# Shaping a nanobody against a HicA family toxin

The starting design is a nanobody that sits against the strands of a HicA family toxin, from a type II toxin-antitoxin system.

Target sequence: MSRKLPRITGKDLVKALQRADFRIVRIKGSHYHLYHDEKEVLVTIPVHSGKILAPKTLKCILKAAGISLDELDNLL

Starting design: EVQLVESGGGLVQPGGSLTLSCAASGFSVSDYIVAWYRQAPGKKRELVAGIFPDSDPLYMDSVKGRFTISRDNAKNSVYLQMNSLRAEDTAVYYCAAQDPGIGSKLYWGQGTLVTVSS

Numbering runs sequentially along each chain and follows no antibody scheme. Every structure here is predicted, and every judgment of binding is drawn from those predictions rather than measured.

The nanobody's framework supplies much of the initial contact. Y37 and L47 rest on target Y35, M60 on target V25 and W108 on target E40, while K44 and R45 form salt bridges with target E38 and E40, respectively. In the CDR2 loop, F52 lies against target H33 and L42, L58 meets target V25, and D56 pairs with target R26.

Each variant is built from the best design so far, called the reference, and compared with it. All replacements are in the binder.

## CDR2 and its partners along the target's strands

Q: What does I33->T/L106->N, in CDR1 and CDR3, do to the starting design?

A: It gives a better predicted binder. L106 only grazes target E40, whereas the amide of N106 hydrogen-bonds to that residue's backbone. Position 33 brushes target L42 either way. The new bond is a plausible cause, though neither replacement is tested alone. This variant becomes the reference.

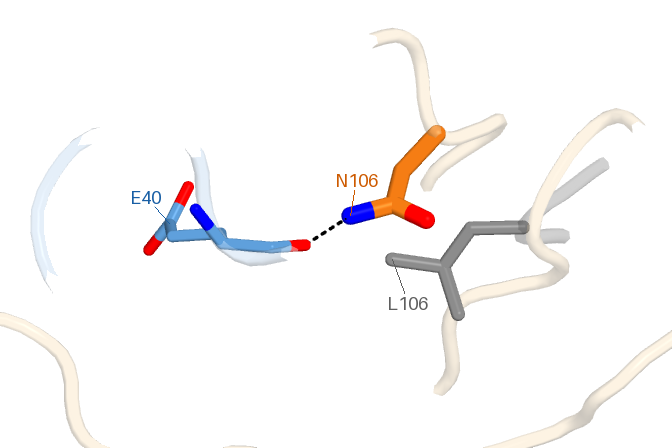
L106->N beside target E40, with the old side chain gray, the new one orange and the target blue. The close-ups each come from a single predicted structure, whose polar contacts are dashed; the text follows the consensus of the predictions, so the two can differ.

Q: How does L58->V/N106->T, in CDR2 and CDR3, fare?

A: It is predicted to bind worse. In the reference, L58 spans target V25 and L42; the shorter valine meets V25 and R26 instead. T106 gives up the bond to target E40 and finds no lasting partner. Either change could be responsible.

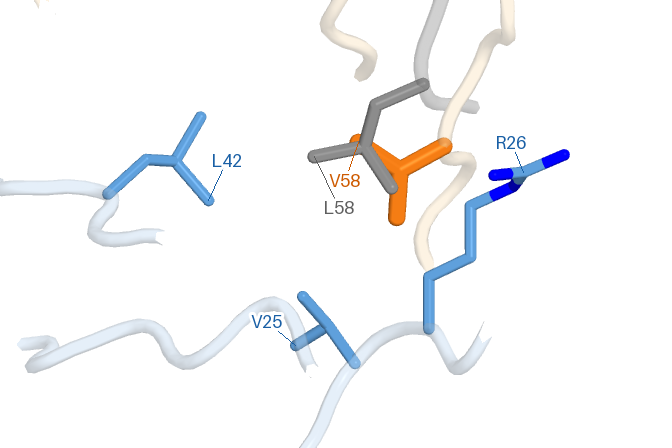
L58->V with target V25, R26 and L42.

Q: What about F52->L/L58->S in CDR2, together with G103->L in CDR3?

A: This is a far poorer predicted binder. It has no reliable placement on the target, so its contacts cannot be read. In the reference, F52 and L58 cover target V25, H33 and L42, and G103 skims target K63 and A64. Shrinking both CDR2 side chains may remove too much nonpolar surface.

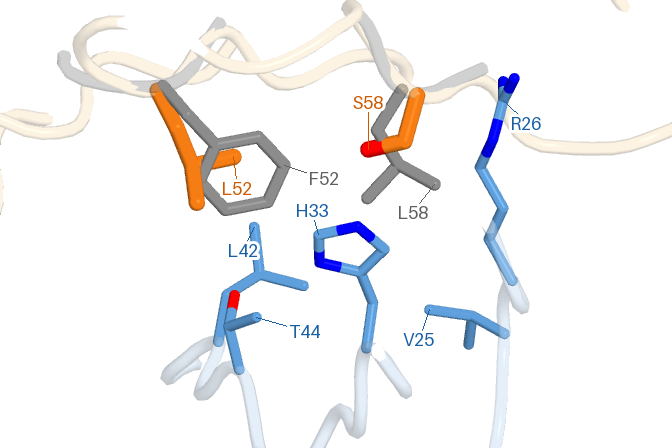
F52->L/L58->S overlaid on the reference pose, with target V25, R26, H33, L42 and T44.

Q: Suppose the pair is F52->L/Q98->M, the second in CDR3?

A: The variant is predicted to bind worse. L52 keeps target H33 but loses L42. Q98 lies against target V41 and L42 and hydrogen-bonds to the L42 backbone; methionine, lacking the amide, retains only the packing on L42. Binder L58 also leaves target V25, so contact thins across the strands.

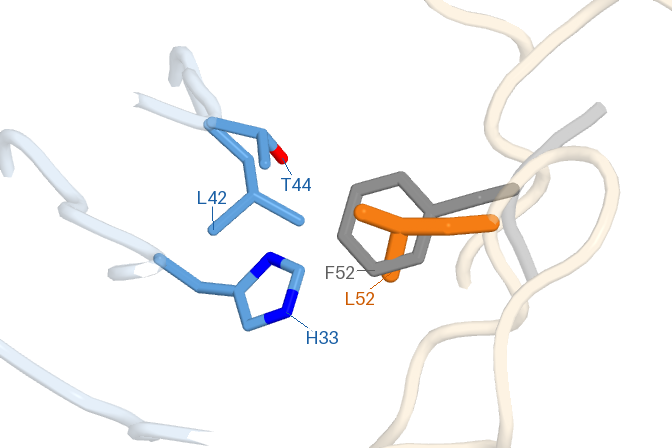
F52->L with target H33, L42 and T44.

Q: What follows from T33->M/D56->W/N106->F, one replacement in each CDR?

A: A much poorer predicted binder, with no dependable pose. The reference's T33 brushes target L42, D56 now packs and forms a salt bridge with target K28, and N106 bonds to target E40. The larger hydrophobic side chains cannot reproduce that polar pairing and may also crowd the interface.

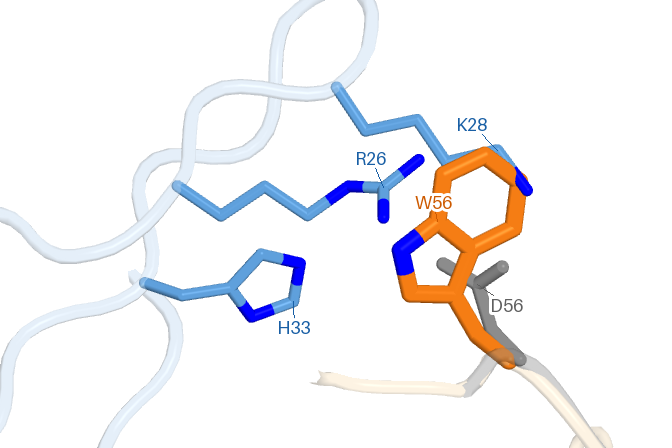
D56->W overlaid on the reference pose, with target R26, K28 and H33.

Q: Where does L58->Q/G101->S, in CDR2 and CDR3, lead?

A: It is predicted to bind far worse, and its position on the toxin is uncertain. Glutamine puts a polar amide where leucine covers the nonpolar target V25 and L42, which may be a poor match. G101 only grazes target K63, but an effect of serine cannot be excluded.

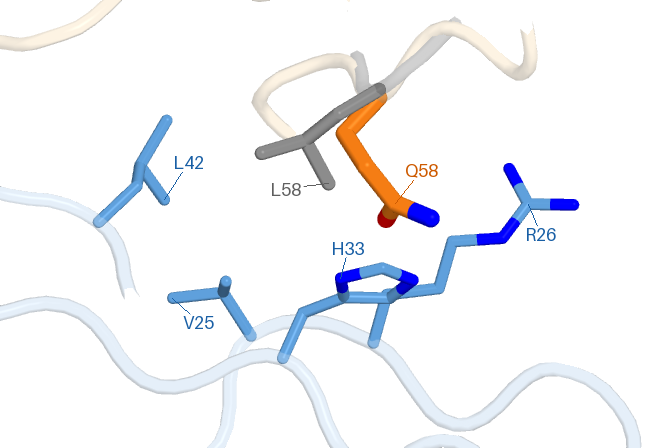
L58->Q overlaid on the reference pose, with target V25, R26, H33 and L42.

Q: How does F52->Y/P57->L in CDR2 compare, when joined by G103->L?

A: It is a poorer predicted binder. Y52 hydrogen-bonds to target H33 and trades packing on L42 for T44. The L57 backbone bonds to target R26, which proline only brushes, and binder D56 gains packing and a hydrogen bond with target H33. Position 103 stays marginal, near target K63. These mostly added contacts do not explain the result.

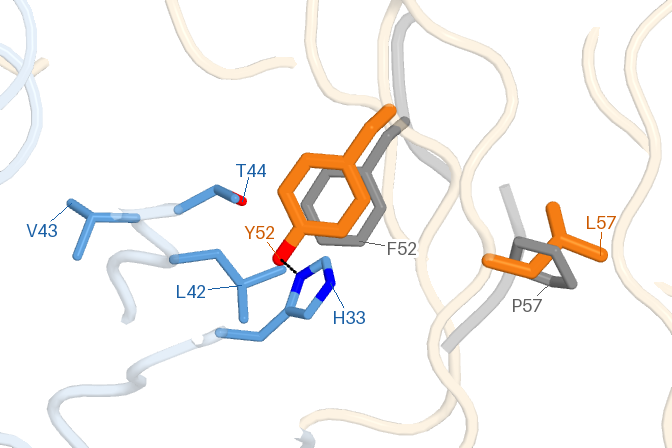
F52->Y/P57->L with target H33, L42, V43 and T44.

## CDR3 between strand and helix

Q: What happens with Q98->V/S104->M, both in CDR3?

A: The design is predicted to bind worse. M104 settles on A64 of the target helix, which serine only skims. However, V98 loses glutamine's packing on target V41 and L42 and its backbone bond, and binder W108 leaves target E40. The gain on the helix apparently fails to cover the loss on the strand.

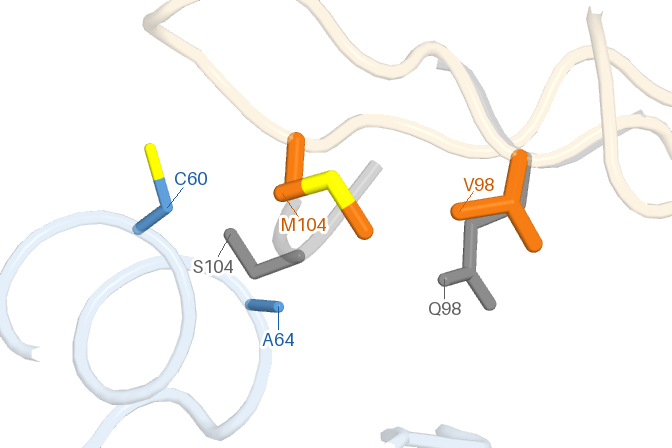
Q98->V/S104->M with target C60 and A64, the old binder overlaid on the new pose.

Q: And D56->G/Q98->H/P100->Q, across CDR2 and CDR3?

A: This variant is predicted to bind better. P100 has no steady partner, but Q100 reaches target V43, T44 and A64 and hydrogen-bonds to the T44 backbone. Binder S104 also gains target K63. Meanwhile G56 gives up target K28 and only grazes R26, and H98 keeps just the packing on target L42. Spanning strand and helix plausibly outweighs those losses. All three replacements enter the reference.

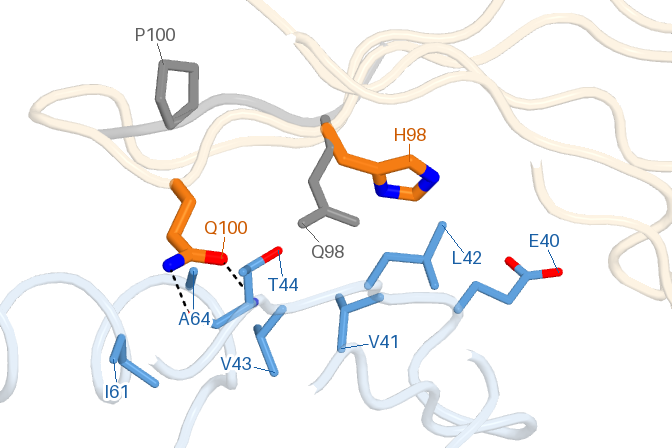
Q98->H/P100->Q with target E40 through T44, I61 and A64, the old binder overlaid on the new pose.

Q: What does D54->W/Q100->I, in the same two loops, bring?

A: A far poorer predicted binder, in a shifted pose. Position 54 exchanges a salt bridge with target R26 for packing on target C60 and I61. I100 rests on target K63 and A64, without the bond to T44. Binder F52 moves from target R26 to L42 and T44, and binder L58 loses target V25. The lost polar pairings may help to align the nanobody.

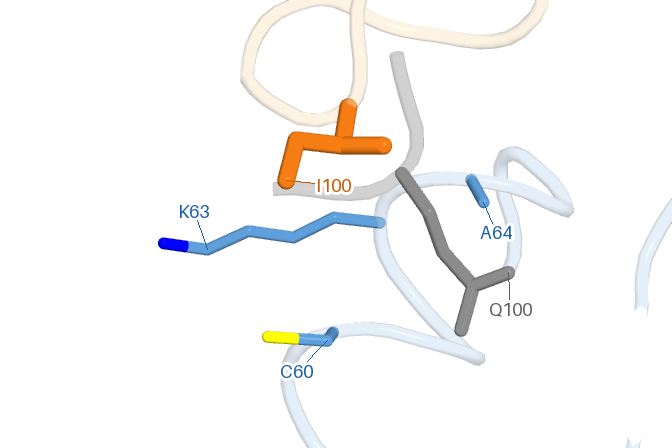
Q100->I with target C60, K63 and A64, the old binder overlaid on the new pose.

Q: How does the CDR3 pair G101->N/N106->V turn out?

A: It is predicted to bind much worse. N101 loses glycine's faint touch on target C60, and valine's side chain cannot hydrogen-bond to target E40. Farther away, binder Y37 leaves E40, and binder F52 and D54 release target R26, although binder L58 gains R26 and M60 gains target V25. This wider rearrangement may explain the size of the drop.

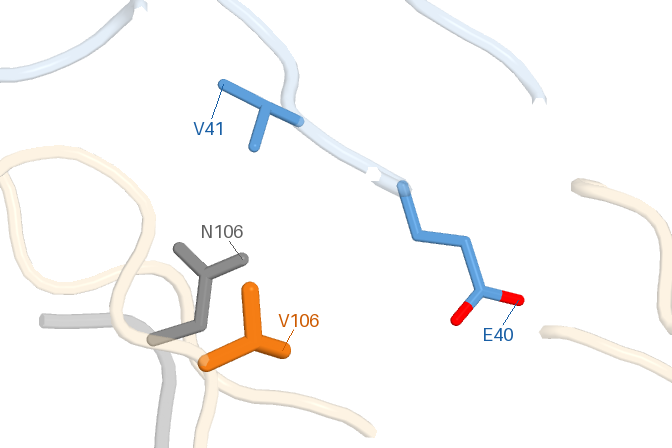
N106->V with target E40 and V41.

Q: What do serines in CDR1 and CDR3, T33->S/D99->S, do?

A: They make a poorer predicted binder. Before and after, position 33 only brushes target L42 and position 99 target A64, so direct contacts explain little. The cost may be indirect: framework Y37 and L47 lose target E40 and L42, respectively, even as binder F52 picks up L42.

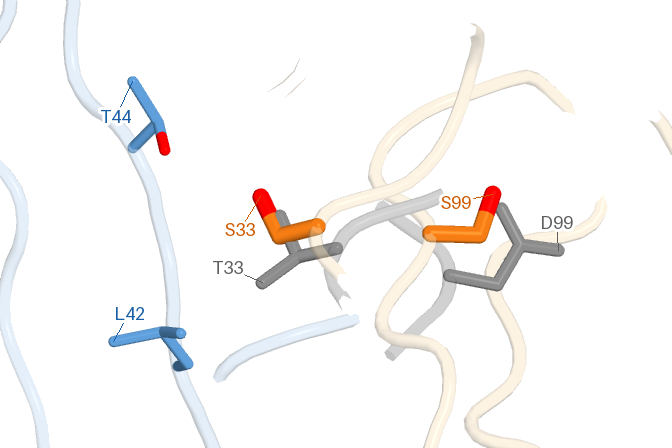
T33->S/D99->S with target L42 and T44.

Q: What of Q100->L/N106->A, within CDR3?

A: It is predicted to bind far worse, and no trustworthy pose emerges. The reference's amides bond to the backbone of target T44 and E40. Neither hydrocarbon side chain can do so, which may leave the loop poorly anchored.

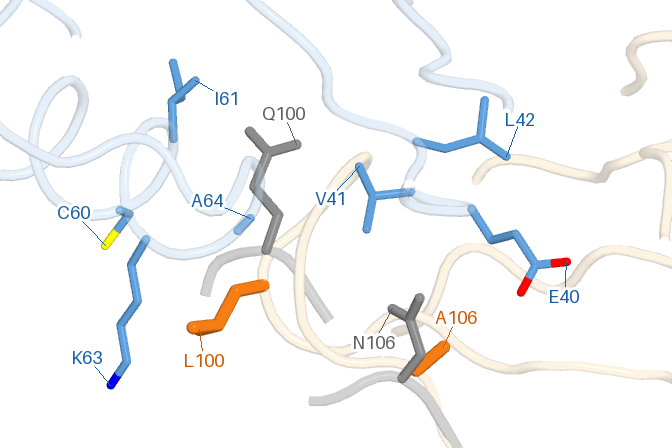
Q100->L/N106->A overlaid on the reference pose, with target E40 through L42, C60, I61, K63 and A64.

## The flanks of CDR3 and the CDR2 patch

Q: How does G101->S/K105->T/N106->T, all in CDR3, compare?

A: The result is a poorer predicted binder. Position 101 still skims target C60, and 105 still has no steady partner, but T106 loses the bond to target E40. Binder D54's salt bridge to target R26 gives way to hydrogen bonds from binder S55 and G56, and framework packing on target E40 and L42 recedes. Any of these could contribute.

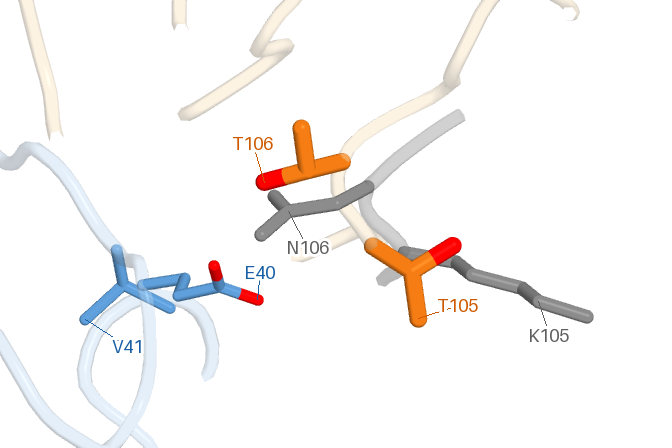
K105->T/N106->T with target E40 and V41.

Q: What comes of I102->D/N106->M in the same loop?

A: This pair is predicted to bind worse. Like isoleucine, D102 only grazes target K63, forming no salt bridge despite the opposite charges. M106 loses the bond to the target E40 backbone, though binder Y37 gains one. Binder D54 also loses its bridge to target R26, and H98 its packing on target L42; new CDR2 contacts there seem not to compensate.

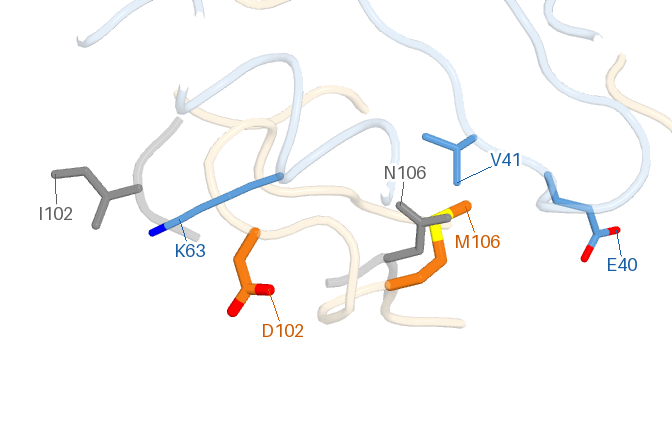
I102->D/N106->M with target E40, V41 and K63.

Q: Suppose CDR2 and CDR3 receive F52->Y/G56->W/Q100->R?

A: That is a far poorer predicted binder, which cannot be placed with confidence. In the reference, F52 rests on target R26 and H33, G56 lies close to R26, and Q100 fits between strand and helix. Every replacement adds bulk, so crowding is possible, and arginine may not preserve the bond to target T44.

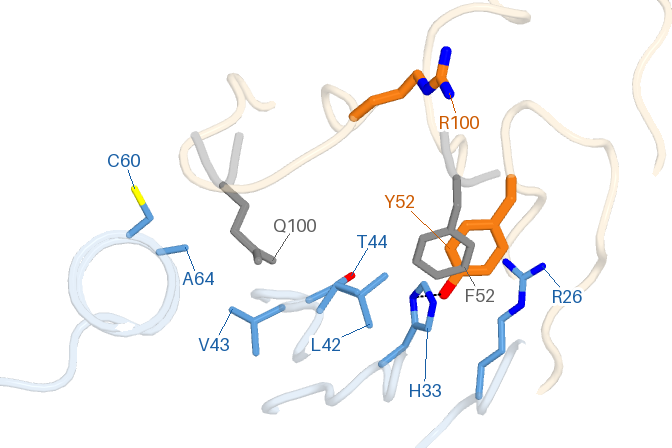
F52->Y/Q100->R with target R26, H33, L42 through T44, C60 and A64.

Q: What is the effect of S104->G/N106->T in CDR3?

A: It yields a better predicted binder. G104 merely brushes target K63, where serine packs, and T106 only skims target E40 and V41, without the backbone bond. Binder Y37 loses E40 too. However, binder H98 gains target V41, and Q100 gains target I61. Glycine's flexibility may let the loop settle more closely, and the bond from position 106 is evidently dispensable here. Both replacements join the reference.

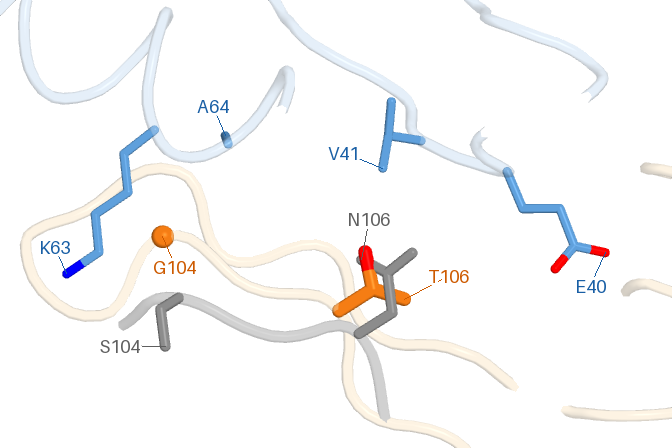
S104->G/N106->T with target E40, V41, K63 and A64.

Q: How does L58->V/G101->S/I102->G, in CDR2 and CDR3, fare?

A: It is predicted to bind about as well, and the reference stays. V58 keeps target V25 and adds R26, S101 still grazes target C60, and G102 loses the bond from its backbone to target K63. Binder Q100 loses target V43, while binder T33, P57 and M60 gain target L42, R26 and V25, respectively. Gains and losses appear to cancel.

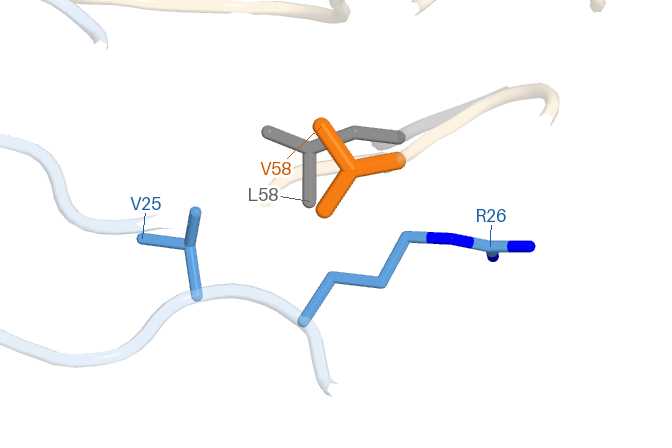
L58->V with target V25 and R26.

## The whole interface

The best design carries I33->T/D56->G/Q98->H/P100->Q/S104->G/L106->T. It is a far better predicted binder than the start, with a confidently modelled interface.

Final design: EVQLVESGGGLVQPGGSLTLSCAASGFSVSDYTVAWYRQAPGKKRELVAGIFPDSGPLYMDSVKGRFTISRDNAKNSVYLQMNSLRAEDTAVYYCAAHDQGIGGKTYWGQGTLVTVSS

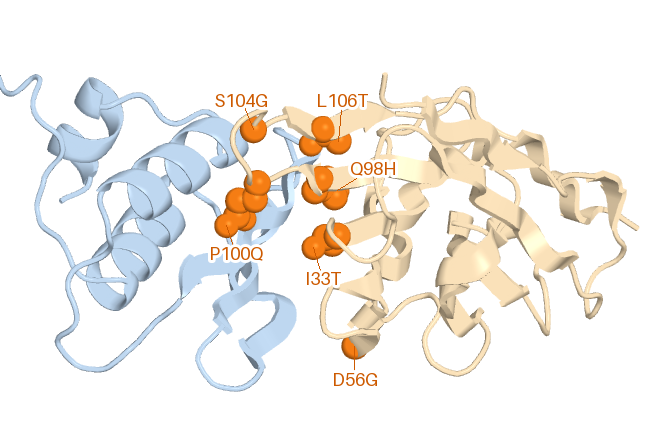
The final complex, with the target pale blue, the binder pale orange and the side chains that differ from the start as orange spheres.

Because replacements always come in groups, the preferences of single positions are inferences. The design the predictions favor keeps its framework contacts, which no variant tests directly: aromatic or aliphatic Y37 and L47 on target Y35, W108 on target E40, and positive K44 and R45 opposite target E38 and E40.

In CDR2, the predictions favor phenylalanine at 52 against target R26 and H33, aspartate at 54 to pair with R26, and a nonpolar residue at 58 on target V25, with leucine retained and valine tolerated in one setting. In CDR3, they favor glutamine or histidine at 98 along target V41 and L42, and glutamine at 100, which packs between strand and helix while bonding to the target T44 backbone. The backbone of I102 adds a bond to target K63. Position 106 suits a small polar residue: asparagine, or threonine when glycine occupies 104.

The predictions disfavor variants with leucine or tyrosine at 52, tryptophan at 54 or 56, a polar residue at 58, or arginine at 100. The pattern they most often argue against is trading the amides at 98, 100 and 106, which can bond to the target's backbone, for hydrophobic side chains.